# Designing a minibinder against a sponge death domain protein

The target is a death domain-containing protein from Amphimedon queenslandica, and its sequence may cover just one domain: DISEKKSCWLKDFCCCNLSAPTSNLLPDVLDERHASVILKAIKDLVVELEEFGIHLGLSNAIIQEIKVNAPHEIRTRRKDIIIAWLETGTATRSALISALEDVERFDIATKVKGLPAV

The starting design is a 94-residue minibinder: NHHHQHLSPEEQRMLERIMMELMPELIKMKEETMKALRKAKSKQEKKALRRQFYKDSEGKLEQQVQQNPGMTQGMIQNILEAMVPLYAAVRNVQ

Computed backbone of the complex, before any changes:
């Protein structure tokens, strides 16, 4: 799919074509330091949250545990998903953007593309 | 407010020039997509229309980056921020 490849240039880079070695944008590799800025960007992710967690690569078992632990607290579930994902040691900016696009939240994905460095 | 504090006067002038060219195109594309979404009969058709708009909009930004080698990440951040409400409007059409 040609169109899918073209839309990834911001997803795969911190806008490296702008030649700035010190980036104002989030780095490719993400960890717990980035949790706050990510959570702010995805605050409107409500109905899609469980599917989003699966697209991030979290197991269904982890998603269900989070759901059971905070069944009426969407903010807590959102936080727990992001923290669990960041703790995997494999989190990337491109994976976050891809997961958001997979749940059709291109508006949020666009916010993530513009997030500042921590 | 915050993004203006991160841009030099030269960056601000360049951003304004780019935005004057880019935003009318994106707004027109948004309005055309919203009209098509209101006529669409199925969820699959609406999904395809939205995805086409997002793809085309990012393509327009990519063209601006290629045409303007002096563009900085701060300028890109400002443009992306402006695109978000257009994306939200297209998403929200029933």
């Amino acid at each position: 799919d040609i169109s899918e490849k073209k839309s990834c240039w911001l997803k795969d880079f911190c806008c490296c074509n702008l030649s700035a070695p010190t980036s104002n944008l989030l780095p490719d590799v993400l960890d717990e330091r980035h949790a706050s800025v990510i959570l702010k960007a995805i605050k409107d992710l409500v109905v899609e949250l469980e599917e989003f967690g699966i697209h991030l690569g979290l197991s269904n078992a982890i998603i269900q545990e989070i759901k059971v632990n905070a069944p009426h607290e969407i903010r807590t579930r959102r936080k727990d998903i992001i923290i669990a994902w960041l703790e995997t040691g494999t989190a990337t900016r491109s994976a976050l953007i891809s997961a958001l696009e997979d749940v059709e939240r291109f508006d949020i994905a666009t916010k993530v593309k513009g997030l500042p460095a921590v | 407010n915050h993004h203006h504090q991160h841009l030099s006067p030269e960056e601000q002038r360049m951003l304004e020039r780019i935005m004057m060219e880019l935003m009318p195109e994106l707004i027109k594309m948004k309005e055309e997509t919203m009209k098509a979404l209101r006529k669409a009969k199925s969820k699959q058709e609406k999904k395809a229309l939205r995805r086409q708009f997002y793809k085309d909009s990012e393509g327009k930004l990519e063209q601006q980056v290629q045409q303007n080698p002096g563009m900085t990440q701060g300028m890109i951040q400002n443009i992306l921020e402006a695109m978000v409400p257009l994306y939200a409007a297209v998403r929200n059409v029933q």

The binder meets the target with its second and third helices. Helix 2 runs past target Glu104, Phe106, Lys113, Leu10 and Trp9. Helix 3 reaches from the target loop holding Ser23, Asn24 and Leu25 to the helical face that carries Asp107, Thr110 and Lys111. All structures and outcomes here are computed by a predictive model, not measured, and real binding may differ.

Each variant is built on the best design so far and compared with it. Substitutions are always in the binder.

## The two helices and the face around target Phe106

Ala88Asp makes predicted affinity fall steeply. The original alanine, on helix 3, only grazes target Asp107, and with aspartate in its place the model finds no reliable binding pose. A likely reason is that this short side chain holds a negative charge close to Asp107, with little freedom to turn it away. The binder keeps Ala88.

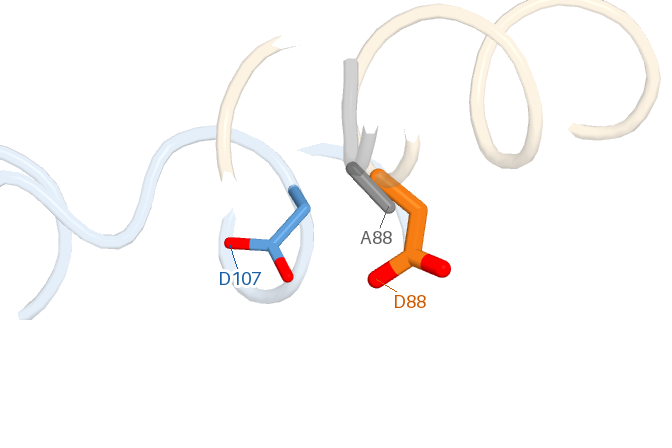
Ala88Asp beside target Asp107, with the old side chain in gray, the new one in orange and target residues in blue. Only one of the repeated predictions is pictured each time, with dashes for its possible hydrogen bonds; the text counts only contacts that most of the models share.

With Arg51Asn + Glu62Gly, both on helix 2, predicted affinity falls a long way. Binder Arg51 forms a salt bridge with target Glu104 and lies against Phe106, whereas the shorter, neutral asparagine just brushes Phe106. Binder Glu62 hydrogen-bonds to target Trp9 and packs against it, and glycine gives up nearly all of that contact. Glycine also tends to loosen a helix. The loss cannot be divided between the two substitutions, and neither is kept.

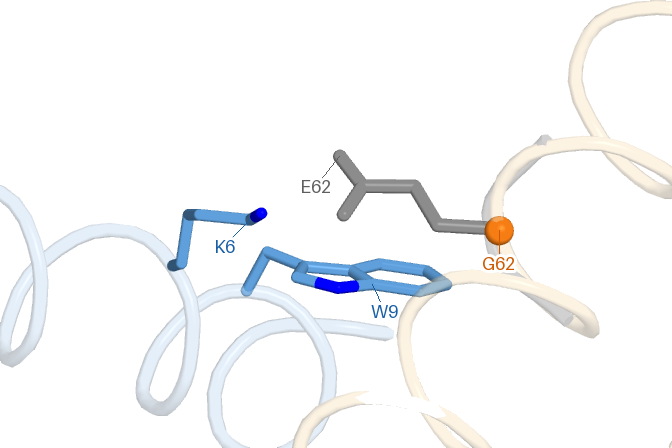
Glu62Gly, shown with target Lys6 and Trp9.

Tyr87Phe leaves predicted affinity about level. On helix 3, either ring rests against target Phe106, Asp107 and Thr110. The two residues differ only by a hydroxyl group, so the ring appears to supply the useful contact. With nothing gained, Tyr87 stays.

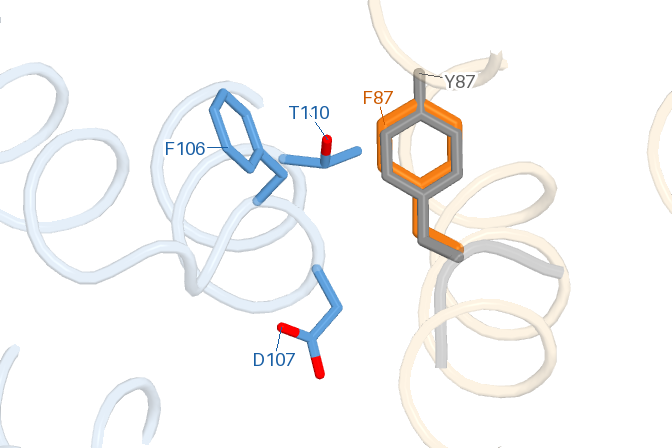
Tyr87Phe with target Phe106, Asp107 and Thr110.

Predicted affinity falls sharply with Val84Asp. Binder Val84 sits in the middle of the helix 3 contact, against target Thr110 and Lys111, and the aspartate variant has no dependable pose. Although a lysine is nearby, valine probably uses the nonpolar parts of these side chains. A carboxylate there would have to shed water and would also lie near target Asp107. Val84 is retained.

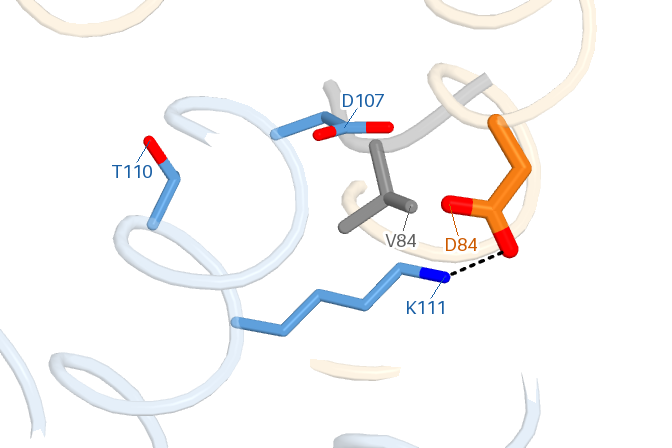
Val84Asp with target Asp107, Thr110 and Lys111.

Tyr54Glu brings a large fall in predicted affinity. The tyrosine on helix 2 packs against target Phe106, and once it is replaced the model cannot place the binder with confidence. Glutamate presumably fails to cover that aromatic surface, and it adds negative charge near target Glu101. The substitution is dropped.

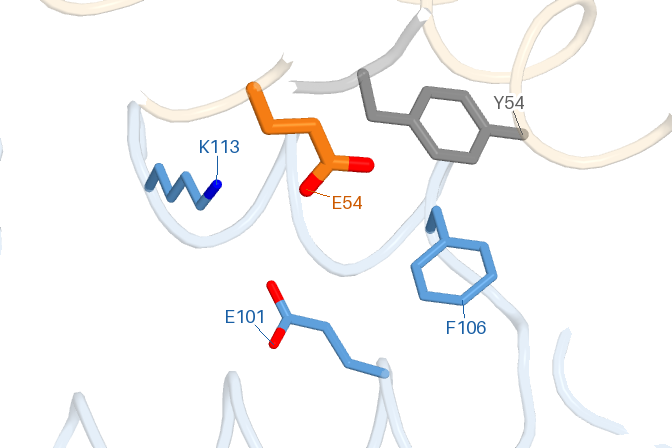
Tyr54Glu with target Glu101, Phe106 and Lys113.

For Arg51Lys, predicted affinity falls. Lysine preserves the positive charge, yet the salt bridge to target Glu104 disappears and only a faint contact with Phe106 remains. Farther away, binder Ile76 loses touch with target Leu18. The position seems to need more than charge: arginine's broad, flat guanidinium group can pair with a carboxylate while lying against a ring. The starting design remains the best design so far.

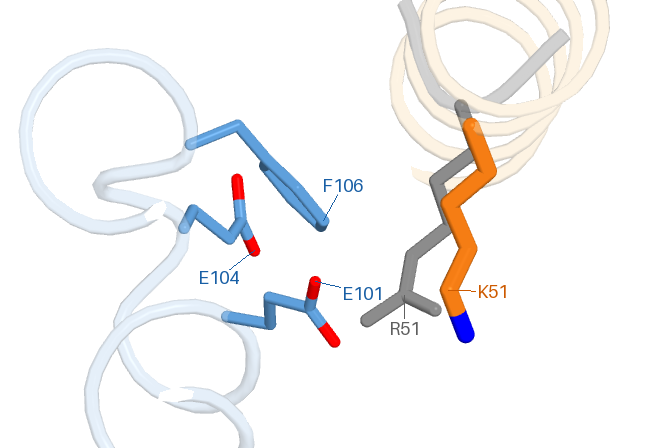
Arg51Lys with target Glu101, Glu104 and Phe106.

## Helix 3 at the target's Ser23 loop

With Gln73Glu, predicted affinity rises. Both glutamine and glutamate hydrogen-bond to target Ser23 and to the backbone of Asn24, and both pack against Ser23. Glutamate gives up the packing on target Leu18 and Leu25, and binder Ile76 also leaves Leu18, so the pattern of contacts alone does not account for the gain. One possibility is that a charged carboxylate accepts the loop's hydrogen bonds more strongly than a neutral amide does. Glu73 is carried forward.

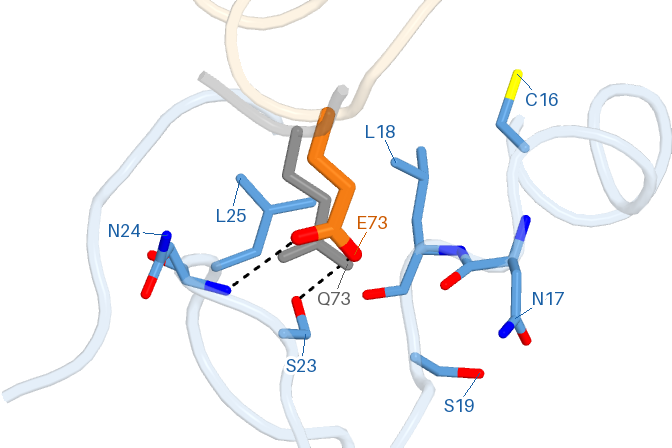
Gln73Glu beside the target loop, including Leu18, Ser23, Asn24 and Leu25.

Lys47Arg + Glu73Gln causes predicted affinity to fall. On helix 2, Arg47 packs against target Glu104 and forms a salt bridge with it, just as lysine does. The restored Gln73 still hydrogen-bonds to target Ser23, but it loses the bond to the Asn24 backbone and now lies against Phe13 and Leu25. Given the previous variant, the return to glutamine is the likelier cause, though this pair does not isolate it. The best design so far keeps Lys47 and Glu73.

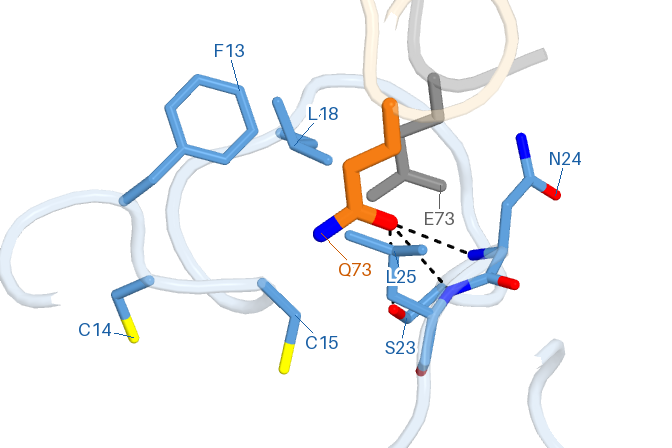
Glu73Gln with nearby target residues, including Phe13, Ser23, Asn24 and Leu25.

## The patch around target Glu104 and Arg105

Predicted affinity rises with Lys47Arg + Arg91Gly. Arg47 again preserves the contacts with target Glu104. Binder Arg91, late in helix 3, has a salt bridge to target Glu48 but also presses against the like-charged target Arg105, and glycine makes no lasting contact with either. Elsewhere, binder Arg51 gains a hydrogen bond to the backbone of target Glu101, and binder Ala88 settles against target Asp107.

Relieving the repulsion may be worth more than the lost salt bridge, letting the helices seat more closely. Neither substitution is tested alone, however, so the gain belongs to the pair, and both are kept.

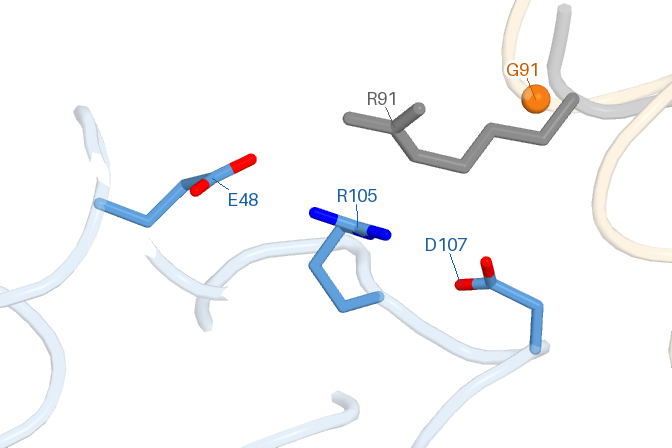
Arg91Gly with target Glu48, Arg105 and Asp107.

Arg51Lys + Ala88Ile produces a steep fall in predicted affinity. Lys51 still lies against target Phe106 but loses both the Glu104 salt bridge and the hydrogen bond to the Glu101 backbone. Ile88 contacts target Asp107, as alanine does. The result agrees with the earlier cost of lysine at position 51. The branched isoleucine may add crowding, but its share is unknown, and the pair is discarded.

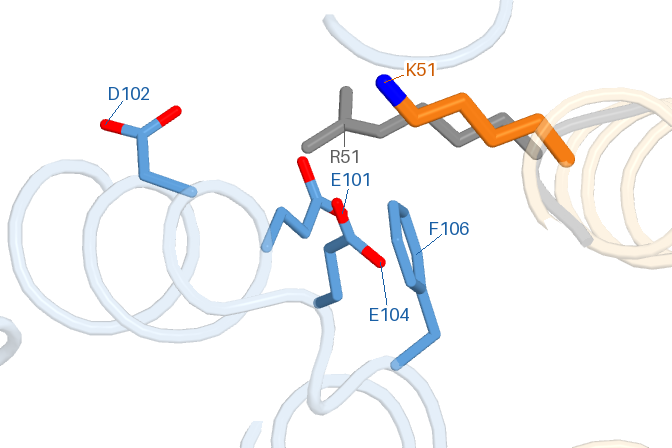
Arg51Lys with target Glu101, Asp102, Glu104 and Phe106.

With Arg47Tyr, predicted affinity falls. Tyrosine still packs against target Glu104 but cannot form a salt bridge. One helical turn away, binder Arg51 also loses its Glu104 salt bridge and its hydrogen bond to the target Glu101 backbone. The cost may therefore come from the bulky ring unsettling this neighbor, more than from the missing charge itself. Arg47 stays.

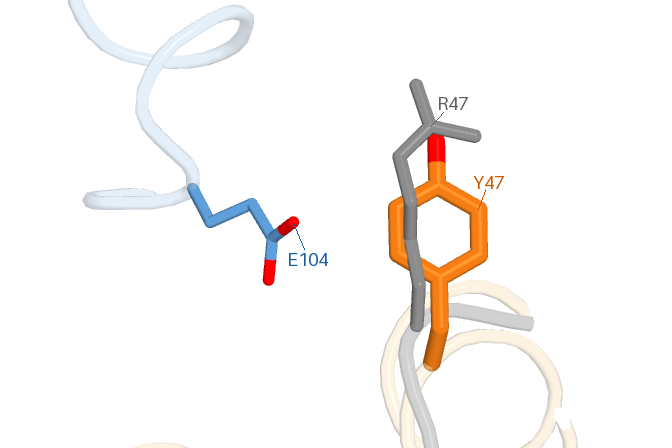
Arg47Tyr beside target Glu104.

Arg50Asn makes predicted affinity rise. Arginine at this helix 2 position has no persistent contact with the target, while the compact asparagine packs against target Phe106. Binder Tyr54 also gains hydrogen bonds to target Glu101 and Lys113, along with packing on Glu101, although binder Leu61 loses its contact with target Trp9. The smaller residue plausibly lets this stretch of helix fit around Phe106 and brings the tyrosine hydroxyl within reach of polar partners. Asn50 joins the best design so far.

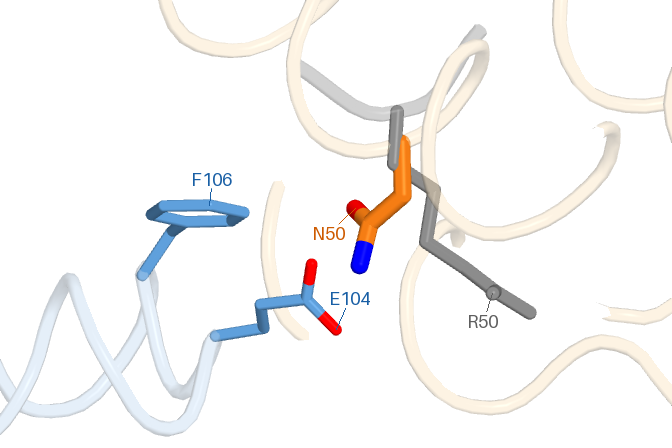
Arg50Asn with target Glu104 and Phe106.

Predicted affinity is essentially unchanged by Arg47Pro. Proline makes only a glancing contact with target Glu104, and neither binder position 47 nor Arg51 now forms a salt bridge there. The contacts do not explain why this costs so little, especially as proline often disrupts helices. One difference from the tyrosine variant is that Arg51 keeps its hydrogen bond to the target Glu101 backbone, which may matter more than the bridges. Proline is not adopted.

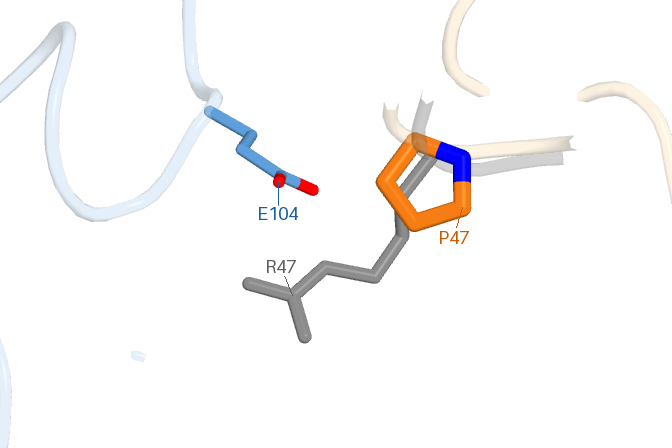
Arg47Pro beside target Glu104.

## The flanks of the site and its center

Glu62Trp has no clear effect on predicted affinity. In the best design so far, binder Glu62 no longer holds a stable contact with the target. Tryptophan reaches target Lys6, Ser7 and Leu10, but this extra packing brings no evident benefit, perhaps because it lies at an exposed edge. Glu62 remains.

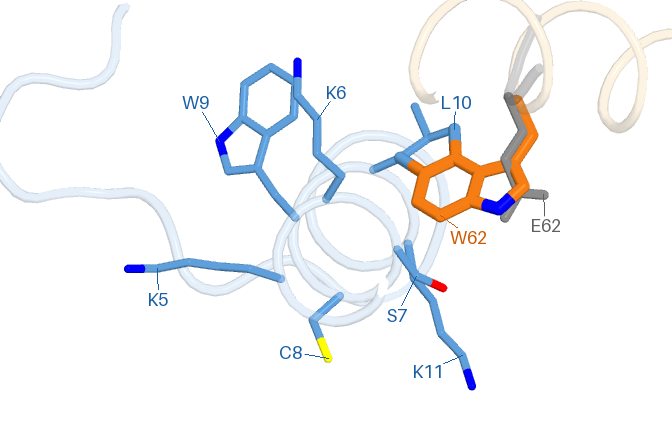
Glu62Trp with nearby target residues, including Lys6, Ser7, Trp9 and Leu10.

With Glu62Leu, predicted affinity holds steady. Leucine, like the glutamate it replaces, forms no consistent contact with the target. Acidic, aromatic and aliphatic side chains fare alike here, which suggests that position 62 contributes little in this design. The substitution is not kept.

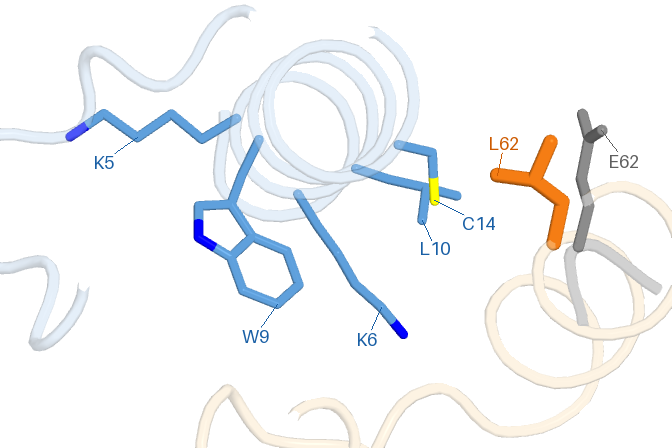
Glu62Leu with nearby target residues, including Lys6, Trp9 and Leu10.

Ala88Glu leaves predicted affinity about where it is. Glutamate packs against target Asp107, as alanine does, despite bringing a like charge close to it. Negative charge alone therefore cannot explain the large loss with Ala88Asp. Glutamate is longer and better suited to a helix, and may angle its carboxylate toward water, although the surrounding design has also changed since that variant. Ala88 stays.

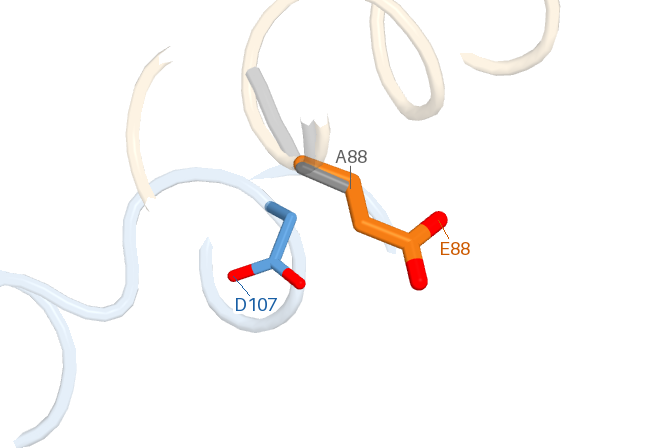
Ala88Glu beside target Asp107.

Predicted affinity falls heavily with Arg47Glu. The packing and salt bridge with target Glu104 vanish, and the whole binder shifts. Binder Arg51 loses its hydrogen bond to the target Glu101 backbone, binder Glu58 moves away from the like charge of Glu101, and even the distant binder Glu73 stops packing on target Ser23. Repulsion from Glu104 is the probable trigger: this position can do without a positive charge, as proline shows, but seems not to accept a negative one. Arg47 is retained.

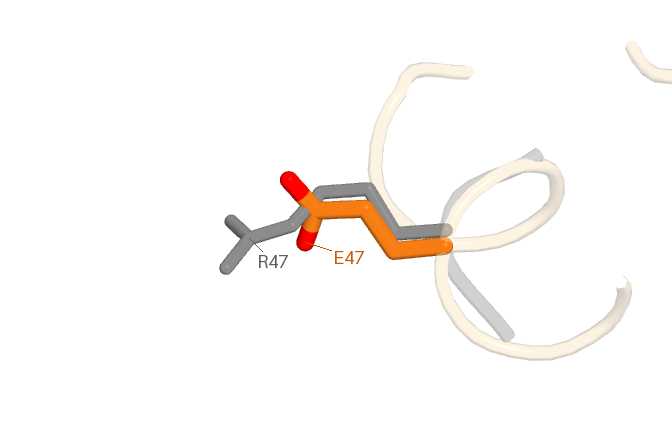
Arg47Glu, with the previous binder overlaid on the variant's pose and no target residue near enough to draw.

For Asn50Arg + Val84Ile, predicted affinity falls. The restored Arg50 does not keep asparagine's contact with target Phe106, and binder Tyr54 loses its packing on target Glu101 and its hydrogen bonds to Glu101 and Lys113. Ile84 keeps valine's contacts with target Thr110 and Lys111 but not the one with Asp107. These changes largely undo what Arg50Asn brought, which points to position 50, though the effect of isoleucine is not separated. Neither substitution is kept.

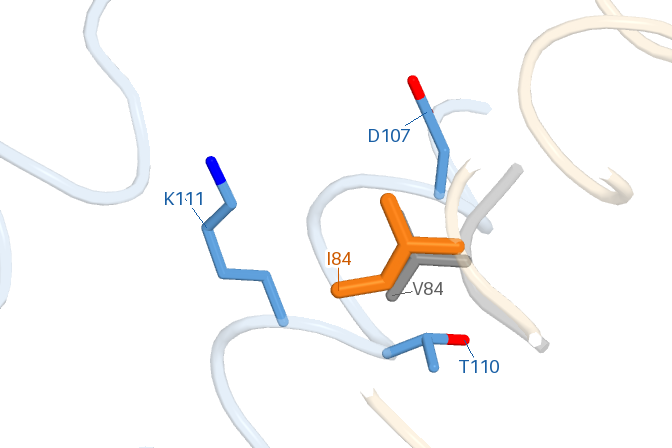
Val84Ile with target Asp107, Thr110 and Lys111.

## The whole interface

The best design overall carries Lys47Arg + Arg50Asn + Gln73Glu + Arg91Gly. Its predicted affinity is far above that of the starting design, and its interface is modelled with confidence.

Its sequence is: NHHHQHLSPEEQRMLERIMMELMPELIKMKEETMKALRKAKSKQEKRALNRQFYKDSEGKLEQQVQQNPGMTEGMIQNILEAMVPLYAAVGNVQ

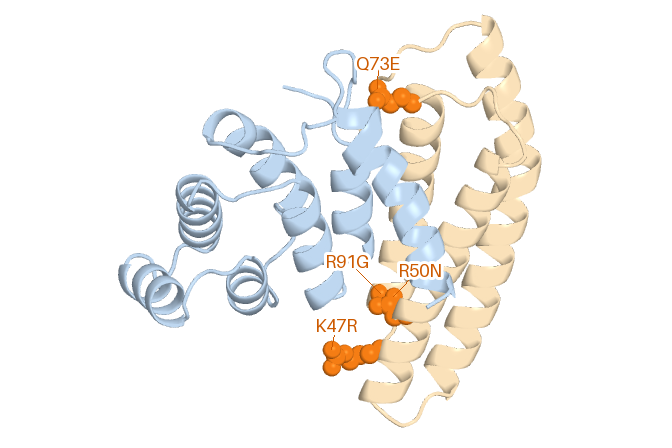
The final complex, with the target in pale blue, the binder in pale orange and the side chains that differ from the start as orange spheres.

The predictions favor a binder that surrounds target Phe106, with a compact asparagine at position 50, arginine at 51 and aromatic rings at 54 and 87. Arg51 also engages target Glu104 and the Glu101 backbone, and lysine is a poor stand-in. Tyr54 uses its hydroxyl to reach target Glu101 and Lys113, whereas position 87 does about as well without one. Arginine suits position 47, opposite target Glu104, though its salt bridge appears dispensable.

Along helix 3, the predictions favor glutamate at 73 to accept hydrogen bonds from the target's Ser23 loop, nonpolar valine at 84 against target Thr110, and no more than alanine at 88. Glycine at 91, introduced together with Arg47, avoids a like charge beside target Arg105. Binder Glu58, Leu61, Val65, Ile76, Gln77 and Leu80 complete the modelled interface but are untested, and position 62 is tolerant in the final design.

The substitutions to avoid, by these predictions, are glutamate at 47 or 54, aspartate at 84 or 88, tyrosine at 47, and the loss of arginine at 51.